Engineer: The target is a bacterial DUF7660 domain-containing protein, with this sequence: MNPTLFELVNKVADETTFLNFLDALRKDKLANEEWANETIELFLDAAVEWGTASTNGLPYYEKPDNPWRRCAQILYMGKVYE

The starting binder is this nanobody, numbered sequentially along the chain: QVQLVESGGGLVRTGGSLRLSCAASGSIHVLEILKWYRQAPGLQREWIATIGLFGGTSYASSVEGRFTGSRENEETVYLYLNNLEPEDTAVYYCEVLLPRRGRSYWGQGTQVTVSS

The two are predicted to dock like this:
């Protein structure tokens, strides 16, 4: 069974694993998976909104030191943030 | 419409363990900040745990060390109840706040009963 997007985002640690995650995100959209944010505009809006709100962490979110993982999380929230 | 579903409750003896599940249903895509509550007969609903999407957790002092939250993915959260005591008997609820919708959603609850 292939790893889920959630599993992949949590494994991002460097450029290689980030690109692997990004490719999986692309394939997820191509497969017509249901996204909270269906258009590129809505996706970018959600990613920016969550990314901005979480710049200093959130009560139940500890911002990772690893910039690749942080960026992957922002992209993931572009799909799911609502 | 049902948006969250709790499951995994049941009858267990003192000292026993259970795993509760909270799963997104309907149109919810993410359980970003998932909170667990419980309500014993005759008492007000009390917060017991919060489980963040990327690992942040917090617990009420009454359950810390005995209850542990975890995640399968963005749509399913678990709460492991260990070393259960009769005072843990309650209906357990999950709640998610969806910031962009400006509201929260609740499940219908799952009964946990701890016998002596």
């Amino acid at each position: 069974m292939n790893p889920t997007l959630f599993e992949l985002v949590n494994k991002v640690a460097d450029e290689t694993t980030f690109l692997n995650f990004l490719d999986a995100l692309r394939k997820d959209k191509l497969a017509n998976e249901e996204w909270a944010n269906e258009t590129i505009e809505l996706f970018l809006d959600a990613a920016v909104e969550w990314g901005t709100a979480s710049t200093n962490g959130l009560p139940y979110y500890e911002k990772p030191d690893n910039p690749w993982r942080r960026c992957a999380q922002i992209l993931y929230m572009g799909k799911v943030y609502e | 419409q049902v948006q969250l579903v709790e499951s995994g409750g049941g009858l267990v003896r003192t000292g026993g363990s259970l795993r509760l599940s909270c799963a997104a249903s309907g149109s919810i895509h993410v359980l970003e900040i998932l909170k667990w509550y419980r309500q014993a007969p005759g008492l007000q609903r009390e917060w017991i745990a919060t489980i963040g999407l990327f690992g942040g957790t917090s617990y009420a002092s009454s359950v810390e060390g005995r209850f542990t939250g975890s995640r399968e993915n963005e749509e399913t959260v678990y709460l492991y109840l260990n070393n259960l005591e009769p005072e843990d008997t309650a209906v357990y609820y999950c709640e998610v706040l969806l910031p962009r919708r400006g509201r929260s959603y609740w499940g219908q609850g799952t009964q946990v009963t701890v016998s002596s």

Analyst: No binder here has been made or tested, so all structures and binding effects are computed predictions.

Engineer: Does E32→L, in the binder's CDR1, weaken the predicted interaction with the target?

Analyst: No, the predicted interaction tightens. The glutamate hydrogen-bonds to the target's W50 and lies against M77 and Y81. Leucine gives up that bond, keeps the other contacts and also reaches the target's V80 and E82. This largely nonpolar patch probably suits a hydrocarbon side chain better than a charged one. This design becomes the parent, the one that new mutations build on.

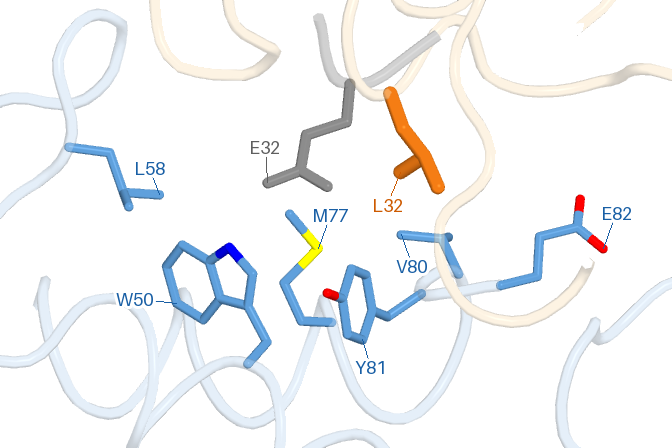
E32→L near the target's W50, M77, V80, Y81 and E82, with the old side chain gray, the new one orange and target residues blue. Dashes in these pictures mark polar contacts in a single prediction; the text follows the consensus of the predictions, so the two can differ.

Engineer: Hypothetically, would L53→N, in CDR2, make this binder worse at binding the target or better?

Analyst: Worse, by prediction. Leucine rests against the target's F6 and Y76, whereas asparagine leaves both and meets M77 instead. A small polar amide is likely a poor partner for these greasy side chains. The parent keeps its leucine.

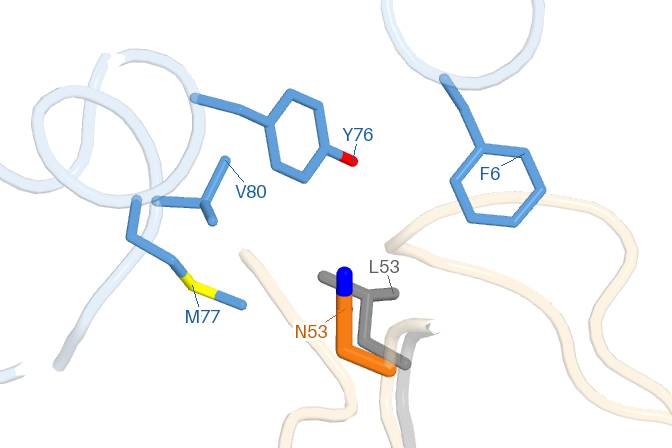
L53→N near the target's F6, Y76 and M77.

Engineer: Would F54→H, next along CDR2, leave the binder binding any differently from the parent?

Analyst: Yes, it is predicted to bind more weakly. Phenylalanine sits among the target's F6, W50, Y61, Q73, Y76 and M77. Histidine keeps all but F6, while the binder's L32 loses much of its packing. The more polar ring seems less suited to this aromatic pocket, so the parent stands.

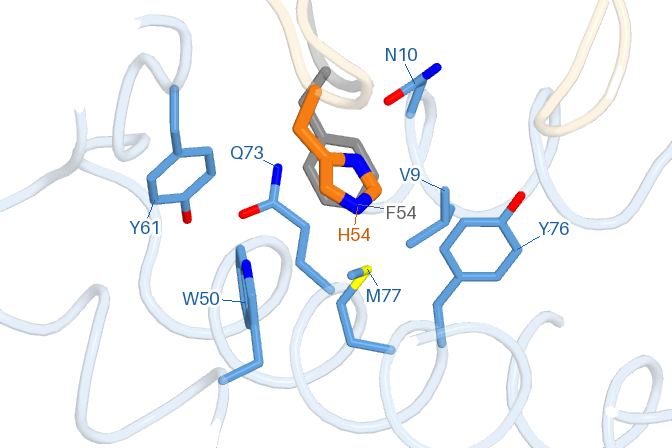
F54→H among the target's W50, Y61, Q73, Y76 and M77.

Engineer: Explain how S58→F, in CDR2, changes binding.

Analyst: It erodes predicted binding and is dropped. Serine only grazes the target's P59, while phenylalanine lies against both P59 and Y60. However, the binder's T50 loses its contact with that tyrosine, and L32 leaves the target's V80. The new ring may disturb more useful packing than it adds.

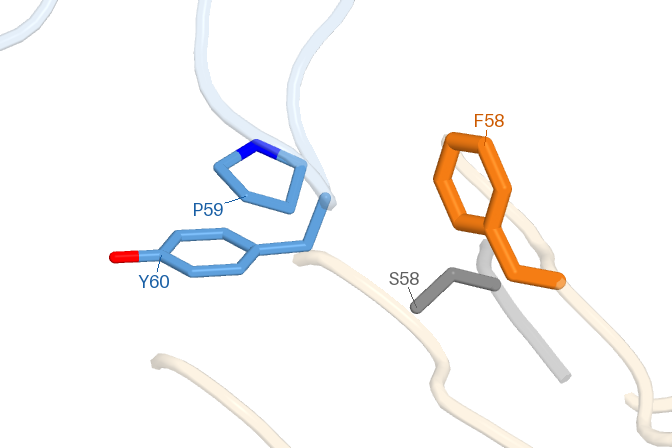
S58→F beside the target's P59 and Y60.

Engineer: Would the T50→E variant, also in CDR2, hurt the binder's grip on the target?

Analyst: Yes, it is expected to weaken binding. Threonine and glutamate both touch the target's Y60, so the contacts alone don't explain the loss. One possibility is the cost of shielding a charge from water beside an aromatic ring. Threonine stays.

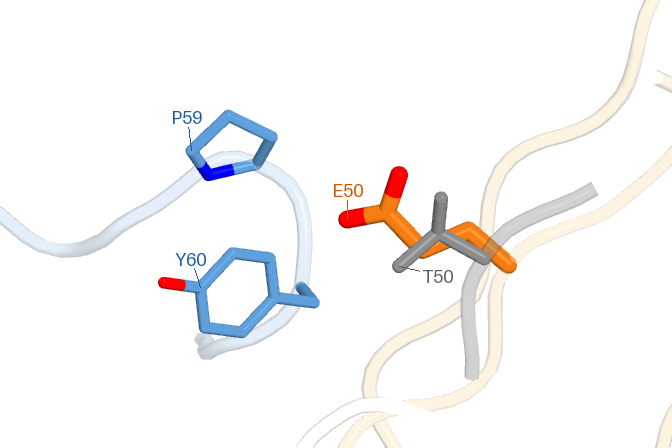
T50→E beside the target's P59 and Y60.

Engineer: Does G52→L, in CDR2, weaken the interaction between binder and target?

Analyst: Yes, it weakens the modelled interaction. Glycine hardly reaches the target's Y60, and leucine makes firm contact with it. Yet the binder's L32 comes away from the target's M77, V80 and E82, which suggests that the added bulk shifts how the binder sits. The parent retains glycine.

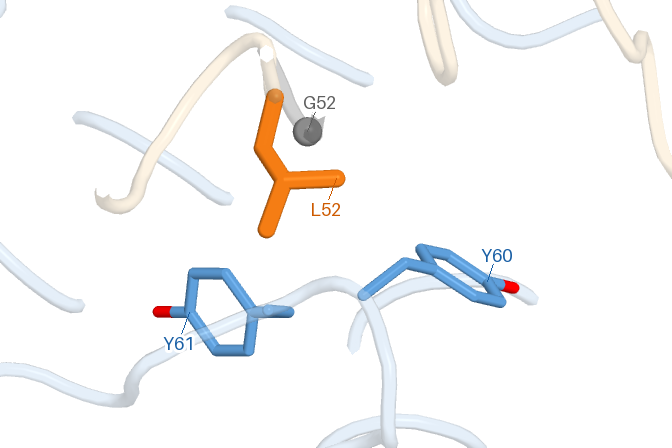
G52→L near the target's Y60 and Y61.

Engineer: Hypothetically, would F54→L make the binder worse or better?

Analyst: Neither, as predicted binding is about the same. Like histidine, leucine loses the target's F6 and keeps W50, Y61, Q73, Y76 and M77, but this time the binder's L32 holds its contacts. The pocket appears to need hydrophobic bulk more than a ring. With nothing gained, the parent keeps phenylalanine.

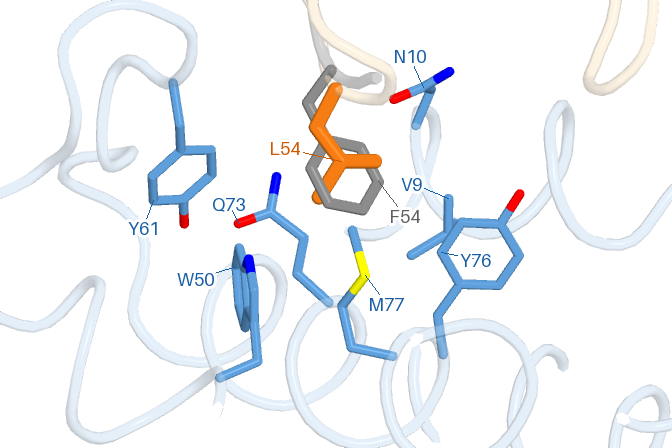
F54→L among the target's W50, Y61, Q73, Y76 and M77.

Engineer: Would R100→G, in CDR3, leave binding any different from the parent's?

Analyst: Yes, the computed binding is weaker. Arginine forms salt bridges with the target's D45 and E49, lies along A46, Y81 and E82, and hydrogen-bonds to the backbone of Y81. Glycine retains only the main-chain hydrogen bond with E82. That acidic patch is left without its positive partner, which probably explains the loss. Arginine remains.

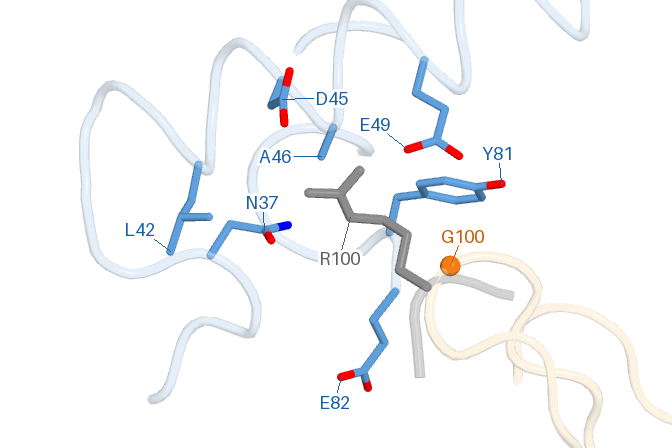
R100→G near the target's D45, A46, E49, Y81 and E82.

Engineer: Briefly, how does P99→D, in the same loop, change binding?

Analyst: It reduces predicted binding, so it isn't kept. Proline rests on the target's Y81, whereas aspartate lies against E82, another acid. The binder's L32 and L98 lose contact with that glutamate, and R100 loses its main-chain bond to it. Proline's rigidity may hold CDR3 in shape, and the new negative charge may be unwelcome too.

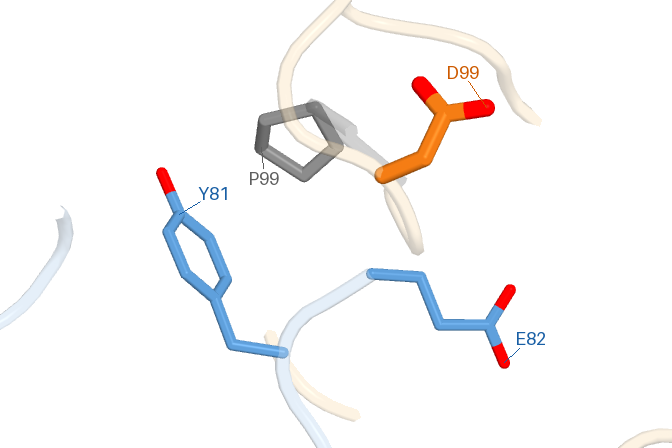
P99→D beside the target's Y81 and E82.

Engineer: Would the R101→E variant, further along CDR3, hurt the binder's grip?

Analyst: No, binding is predicted to hold steady. Arginine makes a salt bridge with the target's E82, and glutamate puts a like charge near it instead. Since the reversal costs nothing apparent, that bridge probably contributes little. The parent is unchanged.

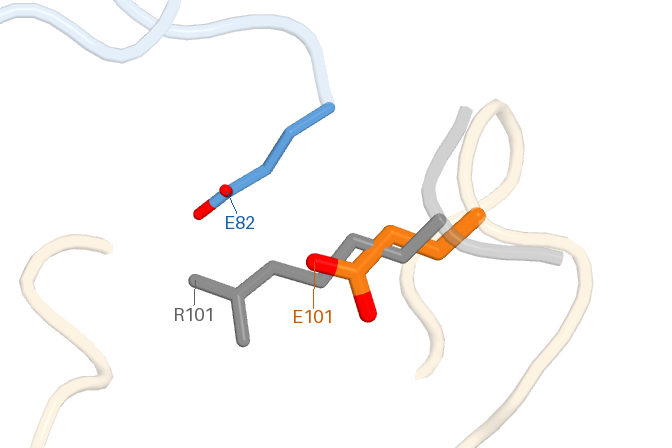
R101→E beside the target's E82.

Engineer: Does R101→T weaken the interaction?

Analyst: No, the modelled interaction strengthens, and this becomes the parent, carrying L32 and T101. Threonine gives up the salt bridge and only brushes the target's E82. The binder's R100 gains a hydrogen bond to the target's N37 and closer contact with E49, while losing its bond to the Y81 backbone. The same shifts accompany glutamate at 101, so the contacts don't account for threonine's advantage.

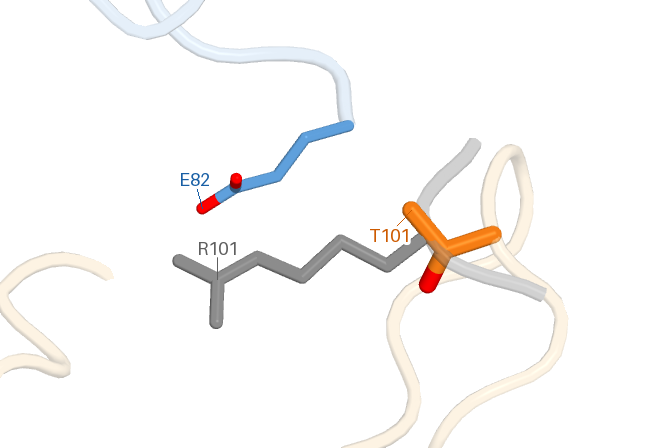
R101→T beside the target's E82.

Engineer: Hypothetically, would G52→Y make this binder worse or better?

Analyst: Far worse, the predictions say. Tyrosine presses against the target's Y60, which glycine scarcely meets. The binder's S58 also gains contact with Y60, but I33 loses it, and L32 leaves the target's V80. As with leucine, a large side chain here seems to crowd the existing fit. Glycine stays.

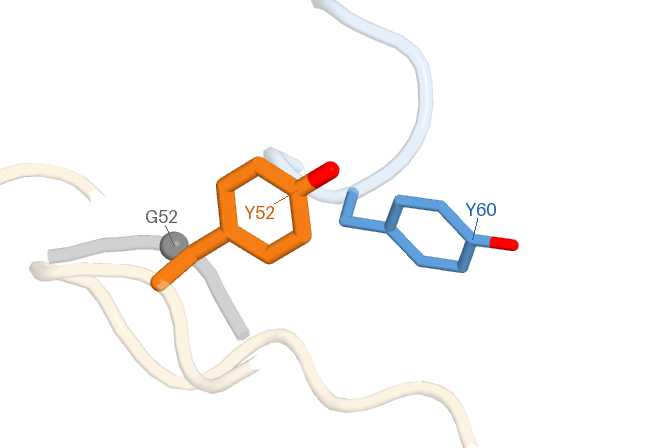
G52→Y beside the target's Y60.

Engineer: Would L32→Y, back in CDR1, leave the binder binding any differently from the parent?

Analyst: Yes, much more weakly in the model. Tyrosine keeps leucine's contacts with the target's M77, V80 and Y81 and adds a hydrogen bond to the V80 backbone, but loses E82. The binder's framework residue E74 also loses its hydrogen bond to the target's Y76. The ring may be too large for the site, though the contacts hardly explain so steep a fall. Leucine is retained.

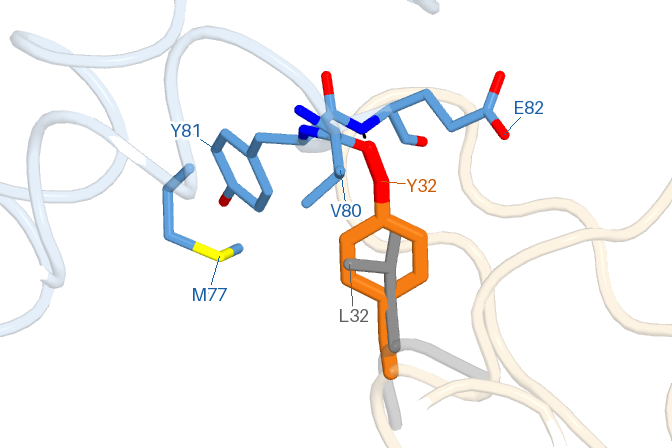
L32→Y near the target's M77, V80, Y81 and E82.

Engineer: Explain how L53→I changes binding.

Analyst: It boosts predicted binding. Isoleucine keeps leucine's contact with the target's F6 and trades Y76 for M77. Nearby, the binder's S58 settles against the target's P59, while F54 lets go of F6. Asparagine also reaches M77 without benefit, so staying hydrophobic and holding F6 probably matter, with isoleucine's branching perhaps fitting more snugly. The new parent carries L32, I53 and T101.

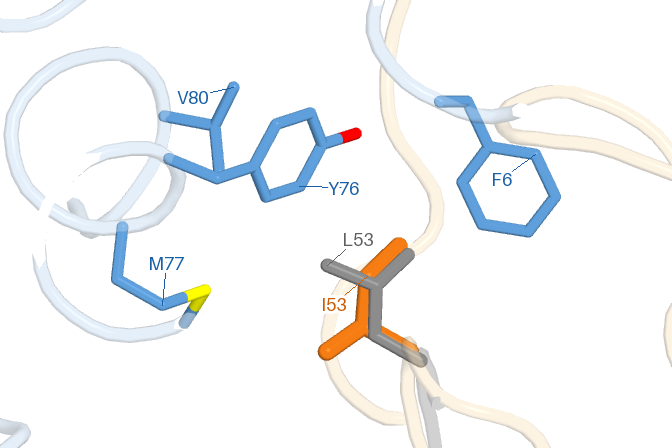
L53→I near the target's F6, Y76 and M77.

Engineer: Would the L32→P variant hurt the binder's grip on the target?

Analyst: Yes, it is expected to loosen it. Leucine touches the target's M77, V80, Y81 and E82, while proline makes no lasting contact with the target at all. Proline is nonpolar too, but its ring folds back onto the backbone and probably lacks the reach. The parent stands.

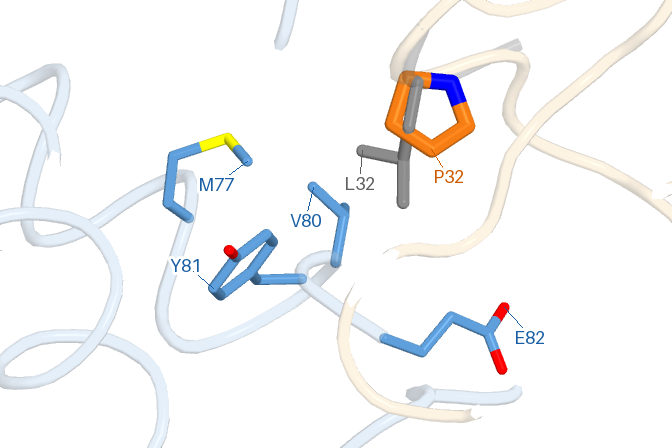
L32→P near the target's M77, V80, Y81 and E82.

Engineer: Does G52→L weaken the interaction now that the parent has I53 and T101?

Analyst: Yes, it greatly weakens the predicted interaction and is set aside. Leucine again meets the target's Y60, which glycine only skims, and the binder's S58 joins it there. But the binder's I33 and T50 both lose that tyrosine, and L32 loses the target's E82. Every larger residue tried at 52 gains a contact and fares worse, suggesting that this space is best left open.

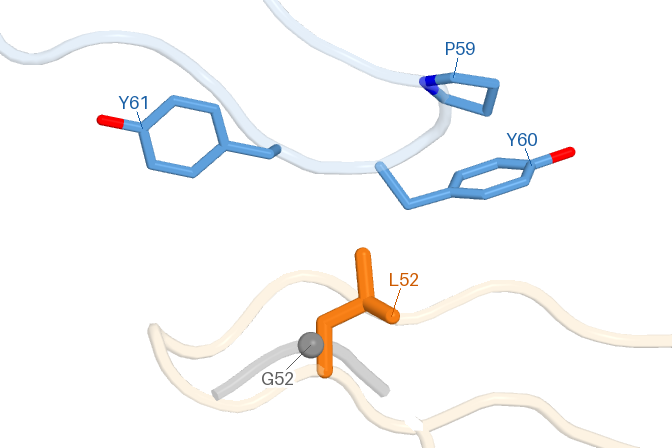
G52→L near the target's P59, Y60 and Y61.

Engineer: Hypothetically, would R100→D make binding worse or better?

Analyst: Much worse, by prediction. Arginine's salt bridges with the target's D45 and E49 disappear, along with its hydrogen bonds to N37 and the E82 backbone. Aspartate makes only glancing contact with the target's Y81 and E82. Beyond removing the arginine, as glycine does, it brings a negative charge toward an acidic surface, which likely adds repulsion. The parent keeps R100.

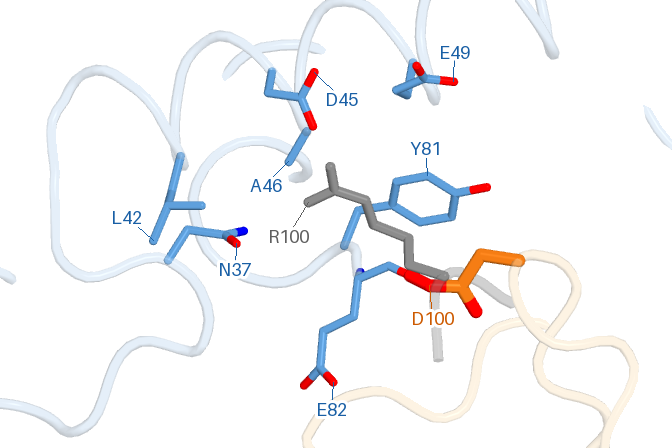
R100→D near the target's N37, D45, E49, Y81 and E82.

Engineer: Would L32→K leave the binder binding any differently from the parent?

Analyst: Yes, it is modelled to bind more weakly. Lysine keeps leucine's contacts with the target's V80 and E82 and forms a salt bridge with the latter, but abandons M77 and Y81. The charge pair apparently cannot repay the lost hydrophobic packing, so leucine stays.

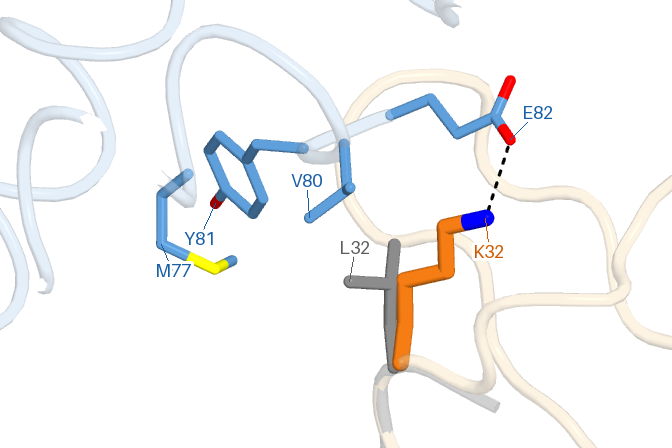
L32→K near the target's M77, V80, Y81 and E82.

Engineer: Which design comes out best overall?

Analyst: The one combining E32→L, L53→I and R101→T. It is predicted to bind far better than the starting nanobody, and its modelled interface is a confident one. Its sequence is: QVQLVESGGGLVRTGGSLRLSCAASGSIHVLLILKWYRQAPGLQREWIATIGIFGGTSYASSVEGRFTGSRENEETVYLYLNNLEPEDTAVYYCEVLLPRTGRSYWGQGTQVTVSS

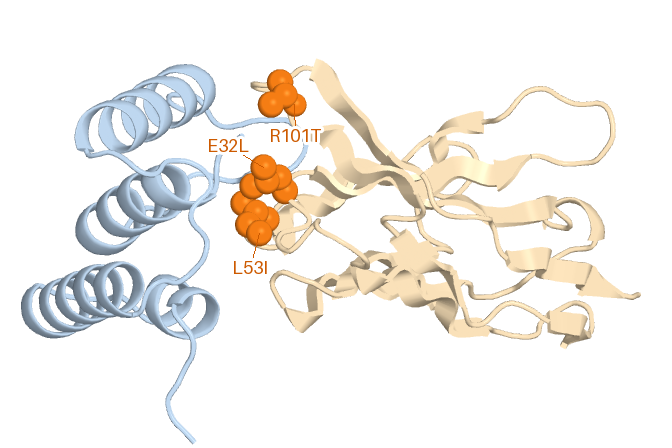
The whole final complex, with the target pale blue, the binder pale orange and the side chains that differ from the start as orange spheres.

Engineer: What does this target want from a binder?

Analyst: The predictions favor well-fitted hydrophobic side chains alongside a well-placed positive charge. At binder position 32, leucine suits the target's M77, V80 and Y81. At 53, isoleucine suits the target's F6 and M77, and at 54, phenylalanine or leucine fills the pocket around W50, Y61 and Y76. In CDR3, they favor arginine at 100 for the target's D45 and E49, proline at 99 against Y81, and threonine at 101 over either charged residue tried.

Around the target's P59 and Y60, they favor keeping the binder's small T50, G52 and S58, which seem to leave room for that tyrosine to rest against I33 and T50. They disfavor bulk at 52 and 58, polar replacements at 53 and 54, acids at 50, 99 and 100, and charge, proline or tyrosine at 32. An extra contact or salt bridge is a poor guide to predicted binding when it displaces packing that already fits.